# A minibinder against a sand fly ZC3H12A-like endoribonuclease

The target is a ZC3H12A-like endoribonuclease from the sand fly Phlebotomus, possibly a single domain of it. Its site spans a helical face bearing F138, D141, Y145 and Y146, a strand bearing L118 and C119, and loops around G115 and from P121 to N124.

Target sequence: MKNRVSVPRKANNALKSKRRTTIGRTKTSKISRKRKTLQGIQLSGRLSKSLVVIDGTNVAMTYGHGSVFSVRGIQIALQKLKSLNKEAIAIVPQKTMKKIYTDNHSLIHSLADAGDVLCAPGKNLPNGTITECNPERFILDAAYYYDGNVLSNSEFDKIAHEKQEWKNLIQSGRIQKYQFNGNELVLL

The binder has 68 residues and initially meets the site mainly through its second helix.

Starting binder: DEEEKIYESYLKEFKKVAEEAIKTGDKKKAKLAFAYMIQLRYVFKTYGPDEVLEAVKKLKEILGIPQN

This is the structural model for those sequences.
């Protein structure tokens, strides 16, 4: 039953079913444009923070159907968050700044120049070279340190145990899931 | 060493962009300075000097990010 990851809103919630029917009734009886605005605020209020850290790889690959790192997916996410009056920054692996790892080299560089995209920093090795770190850890740290939400469909469950602040961030509902409906990003 | 050179380069770029952003209120430059500061902290595990901390406060104000 709880094996359904994303269906608890539909399957097990008579209140939710009642609320959706009630939304129709609320529209007719008590509803005003202010109630719809409040519901819109509630939807953007699942993004409870002013800053949203975008998991760039997750978003770009999701838009690219799991096989292409699509910069357009990141652009759509940035545009969506701006329309919700959020500041946003997308974190990507440094390799995606190279032509062969992205579908739009000029666009990802333009987004980086605007401060909308940030490469995950590398790790210093004993020989003085820098290697790329796991972007997921940097994403969680950035969201924690700067008090932001995270936009990602990742559960972060492989690394969540490493820091209590990451566990708390995840458990407090600060990871915002989404889906693409064509060229529109929809918050779940 | 090479790590110190990278740190000094990041700090220099942060200060340059942050000063411009603070003087003008330019949100694009504030975002860029904020990105440099994130990298400074996570690459080098340092808060930076006090002037960096004060600059971060002002950058958050420009970007509409709450203080914490």
């Amino acid at each position: 039953m709880k094996n359904r990851v994303s269906v608890p809103r539909k399957a097990n919630n008579a209140l939710k079913s009642k609320r959706r029917t009630t939304i129709g009734r609320t529209k007719t009886s008590k509803i005003s444009r202010k109630r719809k605005t409040l519901q819109g605020i509630q939807l953007s209020g699942r993004l409870s923070k002013s800053l949203v850290v975008i998991d760039g790889t997750n978003v770009a690959m999701t838009y690219g159907h799991g096989s292409v790192f699509s910069v357009r997916g990141i652009q759509i996410a940035l545009q969506k968050l701006k329309s919700l009056n959020k500041e946003a920054i997308a974190i990507v692996p440094q390799k995606t700044m190279k032509k062969i790892y992205t579908d739009n080299h000029s666009l990802i560089h333009s987004l980086a120049d605007a401060g909308d995209v940030l490469c995950a920093p590398g790790k210093n090795l004993p020989n003085g070279t820098i290697t790329e770190c796991n972007p997921e850890r940097f994403i969680l740290d950035a969201a924690y340190y700067y008090d932001g939400n995270v936009l990602s469909n990742s559960e972060f469950d492989k690394i969540a145990h490493e820091k209590q602040e990451w566990k708390n961030l995840i458990q407090s509902g600060r990871i915002q899931k989404y889906q693409f409906n064509g060229n529109e990003l929809v918050l779940l | 060493d090479e790590e110190e050179k990278i740190y000094e380069s990041y700090l220099k770029e942060f200060k340059k962009v942050a000063e411009e952003a603070i003087k003008t209120g330019d949100k694009k430059k504030a975002k860029l300075a904020f990105a440099y500061m994130i990298q400074l902290r996570y690459v080098f595990k340092t808060y930076g000097p006090d002037e960096v901390l004060e600059a971060v406060k002002k950058l958050k104000e420009i970007l509409g990010i709450p203080q914490n």

Every structure and outcome here is a model's prediction, untested by experiment. Each step edits the best design so far and is compared with it.

## The second helix

The first step combines F34->M and V43->Y, and the variant ranks worse. Binder F34 lies against target L51 and Y146, and V43 against target P121. The variant cannot be placed reliably, so either the lost ring at 34 or the added bulk at 43 could be responsible.

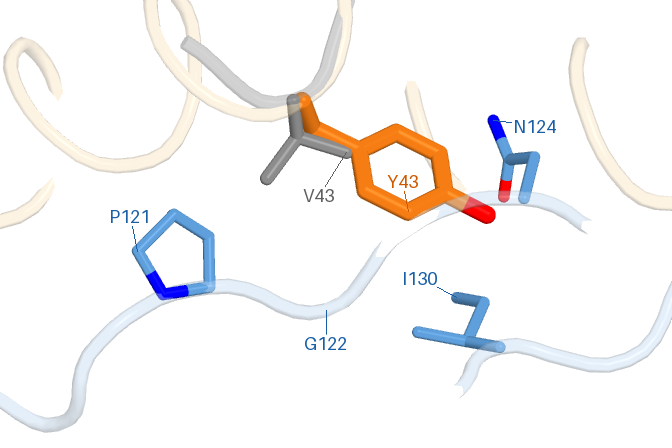
V43->Y overlaid on the earlier pose near target P121, G122, N124 and I130, with the old side chain gray, the new one orange and target residues blue. In every panel, a dashed line is a polar contact in that particular model; the text goes by what most predictions agree on, which may be fewer bonds.

K28->F with M37->F comes out behind in the prediction. Binder K28 touches target A114, and M37 touches target Y146. Rigid rings may fit less easily than these flexible chains, though the variant's position is too uncertain to tell.

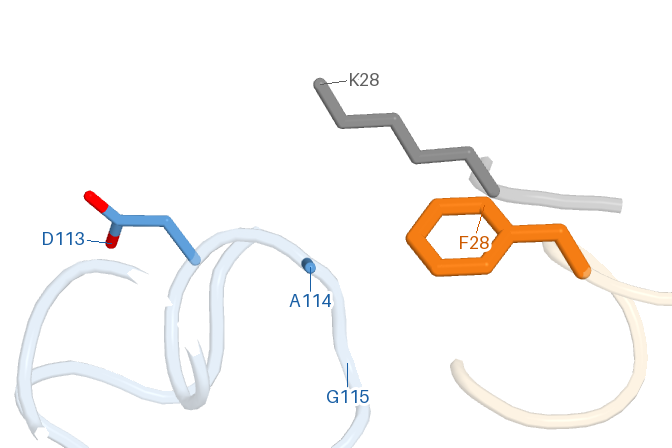
K28->F beside target D113, A114 and G115.

R41->Q alone ranks higher and is kept. Glutamine drops the positive charge but rests on target Y145 as arginine did. The binder shifts, and its K31 meets target E87 while its L63 leaves that residue. These contacts do not clearly explain the gain.

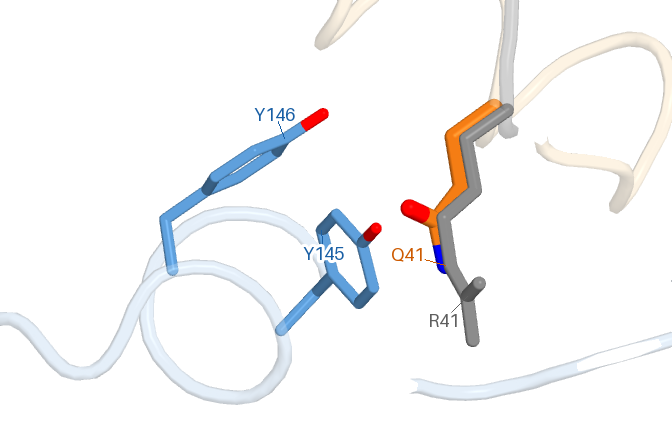
R41->Q near target Y145 and Y146, with the old binder overlaid on the new pose.

With A35->L, I38->D and I65->F, the design is far less likely to bind, by the model, and has no dependable pose. Binder A35 sits against target L118, I38 against target L118, F138 and Y146, and I65 against target E87. Burying aspartate among nonpolar groups is a plausible cost, though the bulkier replacements may also matter.

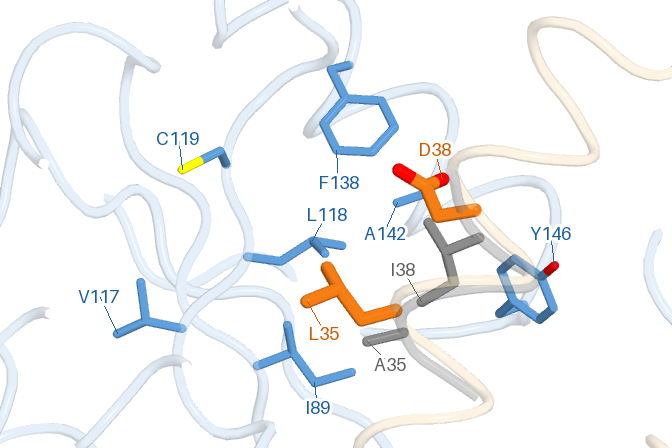
I38->D and A35->L overlaid on the earlier pose near target I89, L118, F138 and Y146.

## Around target F138, L118 and Y145

The predicted effect of Y42->L is positive, and the edit carries forward. Tyrosine covers target P121, F138 and D141, whereas leucine meets F138 and A142. As the binder shifts, its K31 trades target D116 for I89, A35 reaches target G115, and I38 leaves target F138. A compact hydrophobic side chain seems to suit this arrangement.

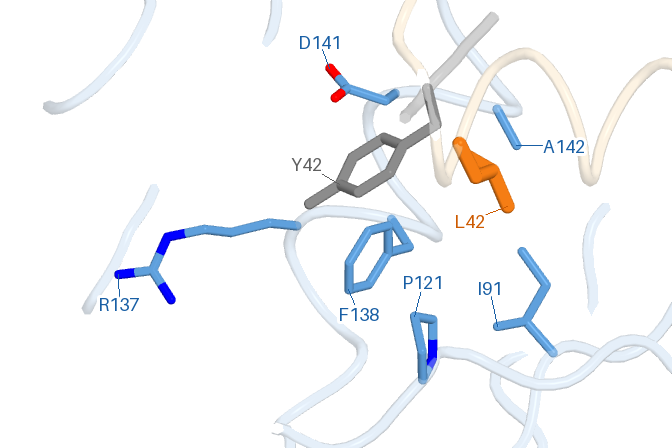
Y42->L among target P121, F138, D141 and A142.

F34->R, L42->Y and E54->K together rank better, giving a new best design so far in a different pose. Binder R34 only grazes target L51 and E87, where phenylalanine lay on L51, I89 and Y146. The restored Y42 spans target P121, C133, R137, F138 and D141, and K54 reaches target N124, where glutamate had no lasting contact. No edit can be credited alone, but the preference at 42 may depend on the pose.

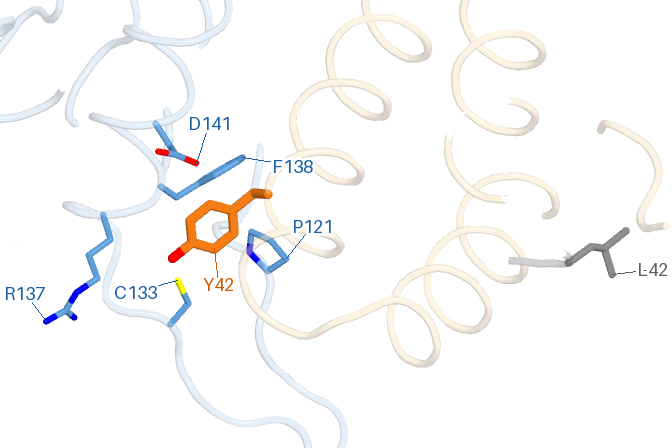
L42->Y near target P121, C133, R137, F138 and D141, with the old binder overlaid on the new pose.

M37->F, Q39->E and V43->W leave the design far behind in the prediction, without a trustworthy pose. Binder M37 only brushes target Y146, but Q39 lies on target L118 and P121 and hydrogen-bonds to the C119 backbone. Glutamate cannot donate a hydrogen bond as glutamine can, and tryptophan may crowd target P121, where V43 fits.

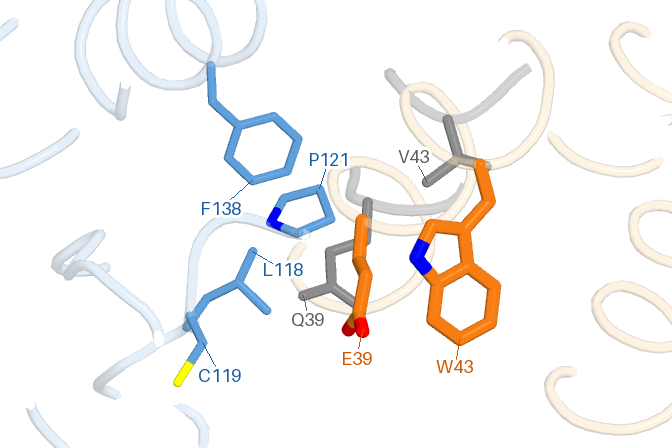
Q39->E and V43->W beside target L118, C119, P121 and F138.

A35->I with E51->D ranks far lower, and the model cannot settle on a placement. Binder A35 rests on target L118, leaving perhaps little room for a branched side chain. Binder E51 touches target K123 and hydrogen-bonds to the side chain and backbone of N124, which the shorter aspartate may fail to reach.

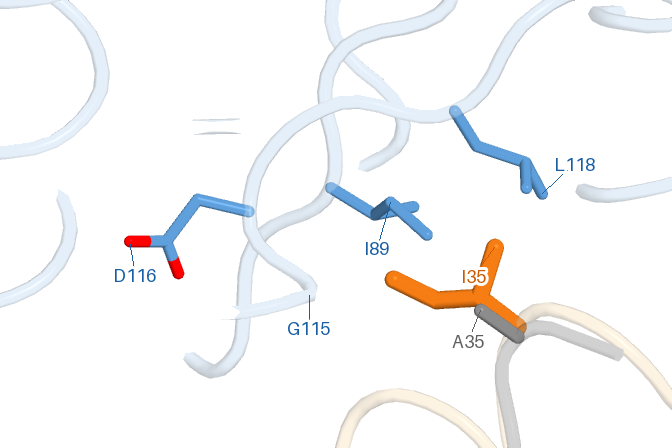
A35->I overlaid on the earlier pose near target I89, G115, D116 and L118.

For M37->S with Q41->L, the predicted effect is strongly negative. Serine skims target Y146 much as methionine did. Leucine touches target L38 and Y145 but loses glutamine's hydrogen bond to Y145, and binder K31 slips off target G115. This suggests that 41 benefits from a polar tip, although the edits are not separated.

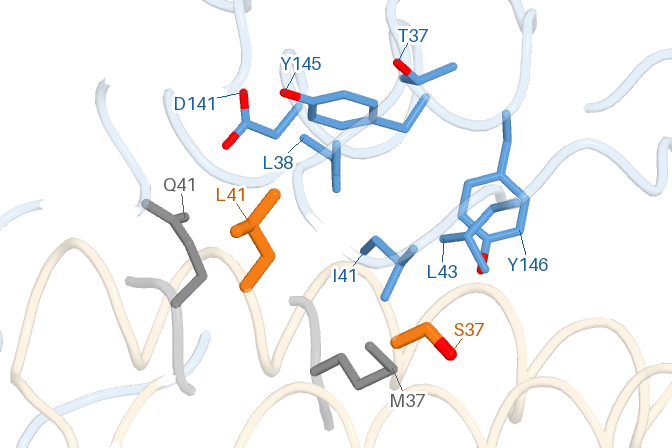
Q41->L and M37->S near target L38, D141, Y145 and Y146.

Y42->N alone makes the design far less likely to bind, by the model, and leaves its pose unresolved. Asparagine is small and polar, and probably cannot replace the tyrosine ring across target P121, C133, R137, F138 and D141. Leucine, favored earlier, at least offers a hydrophobic surface.

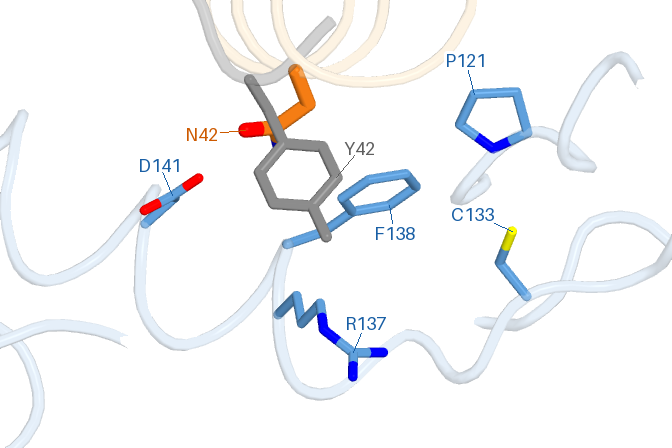
Y42->N beside target P121, C133, R137, F138 and D141.

A18->P, M37->A and I38->L rank far worse, with no credible placement. Binder A18 has no lasting target contact, but proline could disrupt the first helix. Alanine at 37 removes a side chain that only grazes target Y146, while leucine at 38 reshapes one fitted against target F138, A142 and Y146. Folding or fit could be the cause.

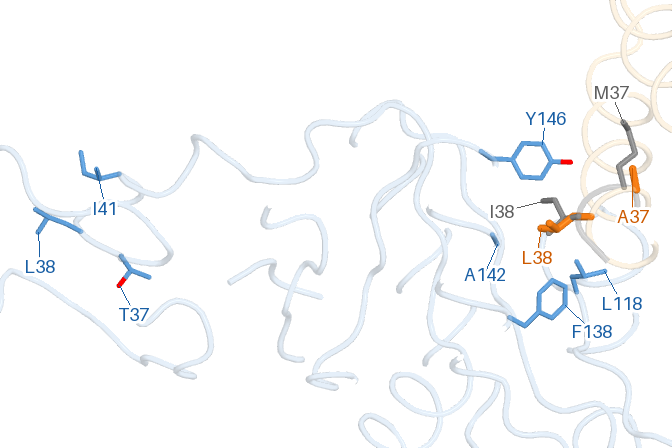
I38->L and M37->A near target L118, F138, A142 and Y146.

## The flanks of the site

K45->M with K54->Q comes out ahead in the prediction, and both edits are kept. Binder 45 gives up a hydrogen bond to target Y145 and lies against target K34, R35 and L38, while Q54 scarcely reaches target N124. In the shifted pose, binder K15, A18 and E19 engage target I41, L43 and S44, respectively. That added surface may outweigh losses such as the hydrogen bond from binder Y47 to the target P121 backbone.

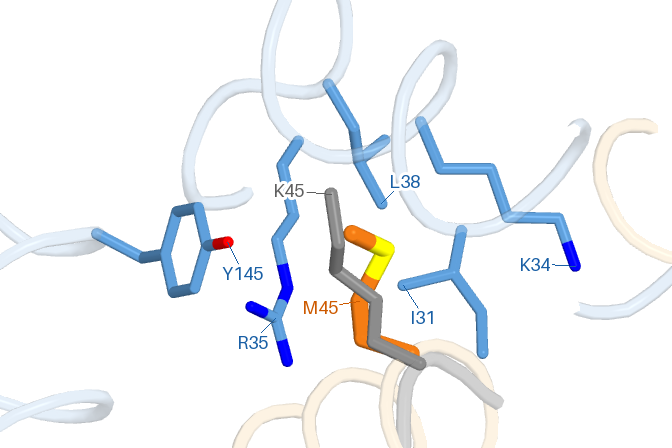
K45->M near target K34, R35, L38 and Y145, with the old binder overlaid on the new pose.

I22->E, Q41->R and Q54->K rank higher still and carry forward, in a different pose. Binder 22 lets go of target L43 and L47, and K54 again rests on target N124. At 41, glutamine's hydrogen bond to target Y146 gives way to arginine's salt bridge with target D141, while contact with Y145 persists. Arginine lacked that bridge in the starting design, so its value may depend on its setting.

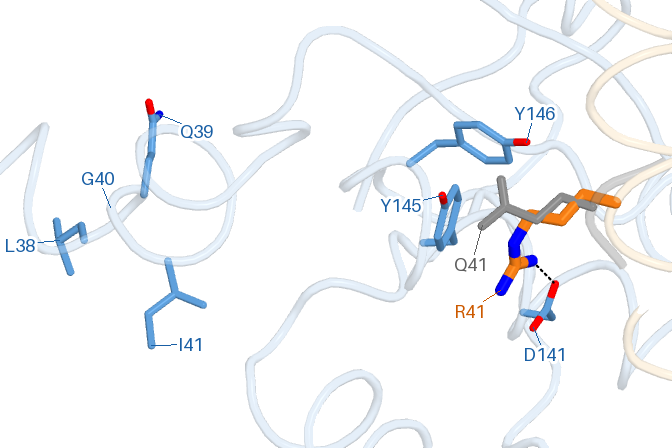
Q41->R beside target D141, Y145 and Y146.

## The N124 loop and the G115 edge

The predicted effect of E51->K alone is strongly negative. Glutamate lies against target K123 and hydrogen-bonds to N124, whereas lysine finds no stable partner. The binder shifts, and its Q39, Y47 and K54 lose target P121, G122 and N124, respectively. Glutamate probably anchors this loop, and a positive charge may be repelled by target K123.

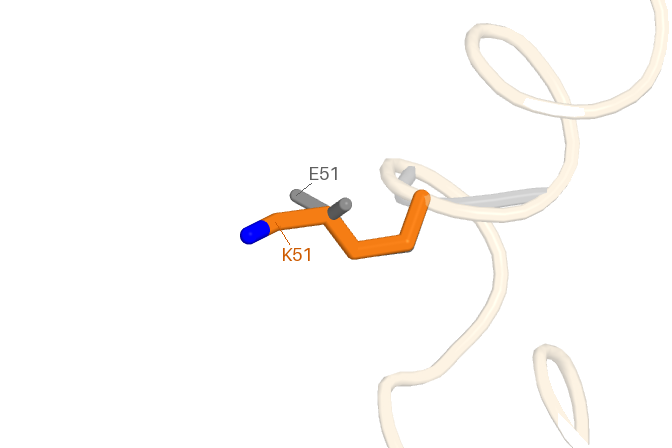
E51->K with the old binder overlaid on the new pose, where no target residue is near enough to draw.

Y42->L, E51->F and K54->A fall far behind in the prediction. Leucine touches target I91, P121 and F138 but gives up R137 and D141. Neither F51 nor A54 holds target N124, and binder K31 gains a salt bridge to target E87 as the pose shifts. Since leucine once helped at 42, releasing the loop is the likelier cause.

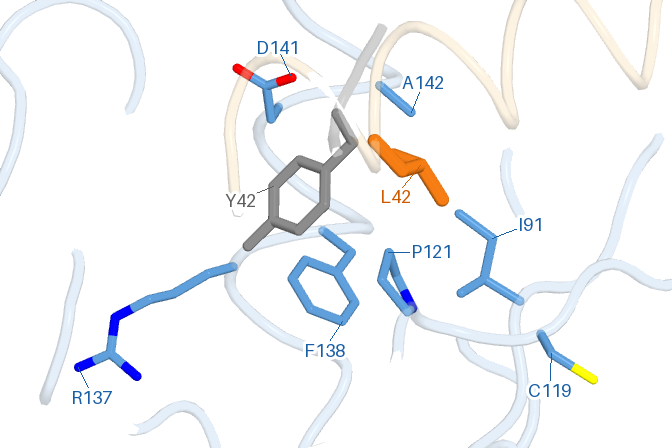
Y42->L among target I91, P121, R137, F138 and D141.

L32->F with A35->L ranks worse. Binder 32 keeps target G115 but swaps D113 for I89, and 35 adds target Y146 to its contact with L118. Binder K31 gains a salt bridge to target E87 but loses G115 and its hydrogen bond to the A88 backbone. The extra bulk may push the helix out of its seat.

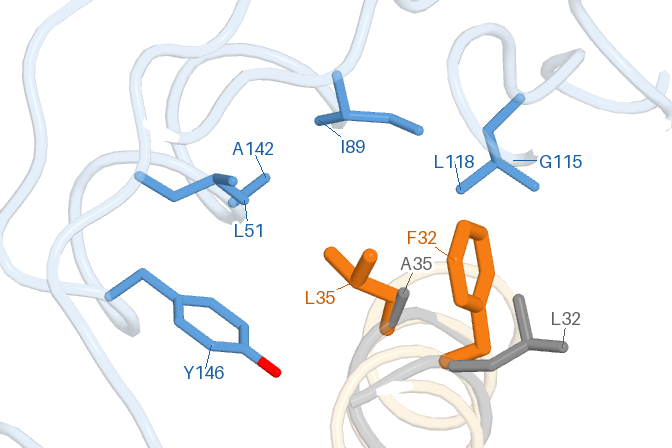
A35->L and L32->F near target I89, G115, L118 and Y146, with the old binder overlaid on the new pose.

## The whole interface

The best design overall comes from the step combining I22->E, Q41->R and Q54->K. It ranks far better than the start, with a confidently predicted interface. Its net edits are I22->E, F34->R, K45->M and E54->K.

Final binder: DEEEKIYESYLKEFKKVAEEAEKTGDKKKAKLARAYMIQLRYVFMTYGPDEVLKAVKKLKEILGIPQN

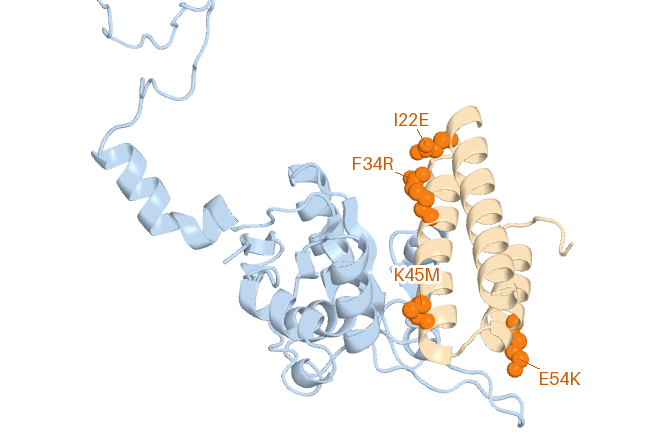
The final complex, with the target pale blue, the binder pale orange and side chains that differ from the start as orange spheres.

The predictions favor a helix laid across target L118, P121 and F138, with small A35, hydrophobic I38 and a large nonpolar surface at 42, tyrosine in the final pose. Polar binder residues secure the edges: K31 with target A88 and D116, Q39 with the target C119 backbone, and R41 with target D141. Binder Y47, E51 and K54 hold the target's P121 to N124 loop.

The clearest things to avoid, by the model, are asparagine at 42 and lysine at 51, each tested alone. Bulk at 35 or 43, rings at 37 and an acid at 38 or 39 also look unfavorable, though that evidence comes only from combined edits.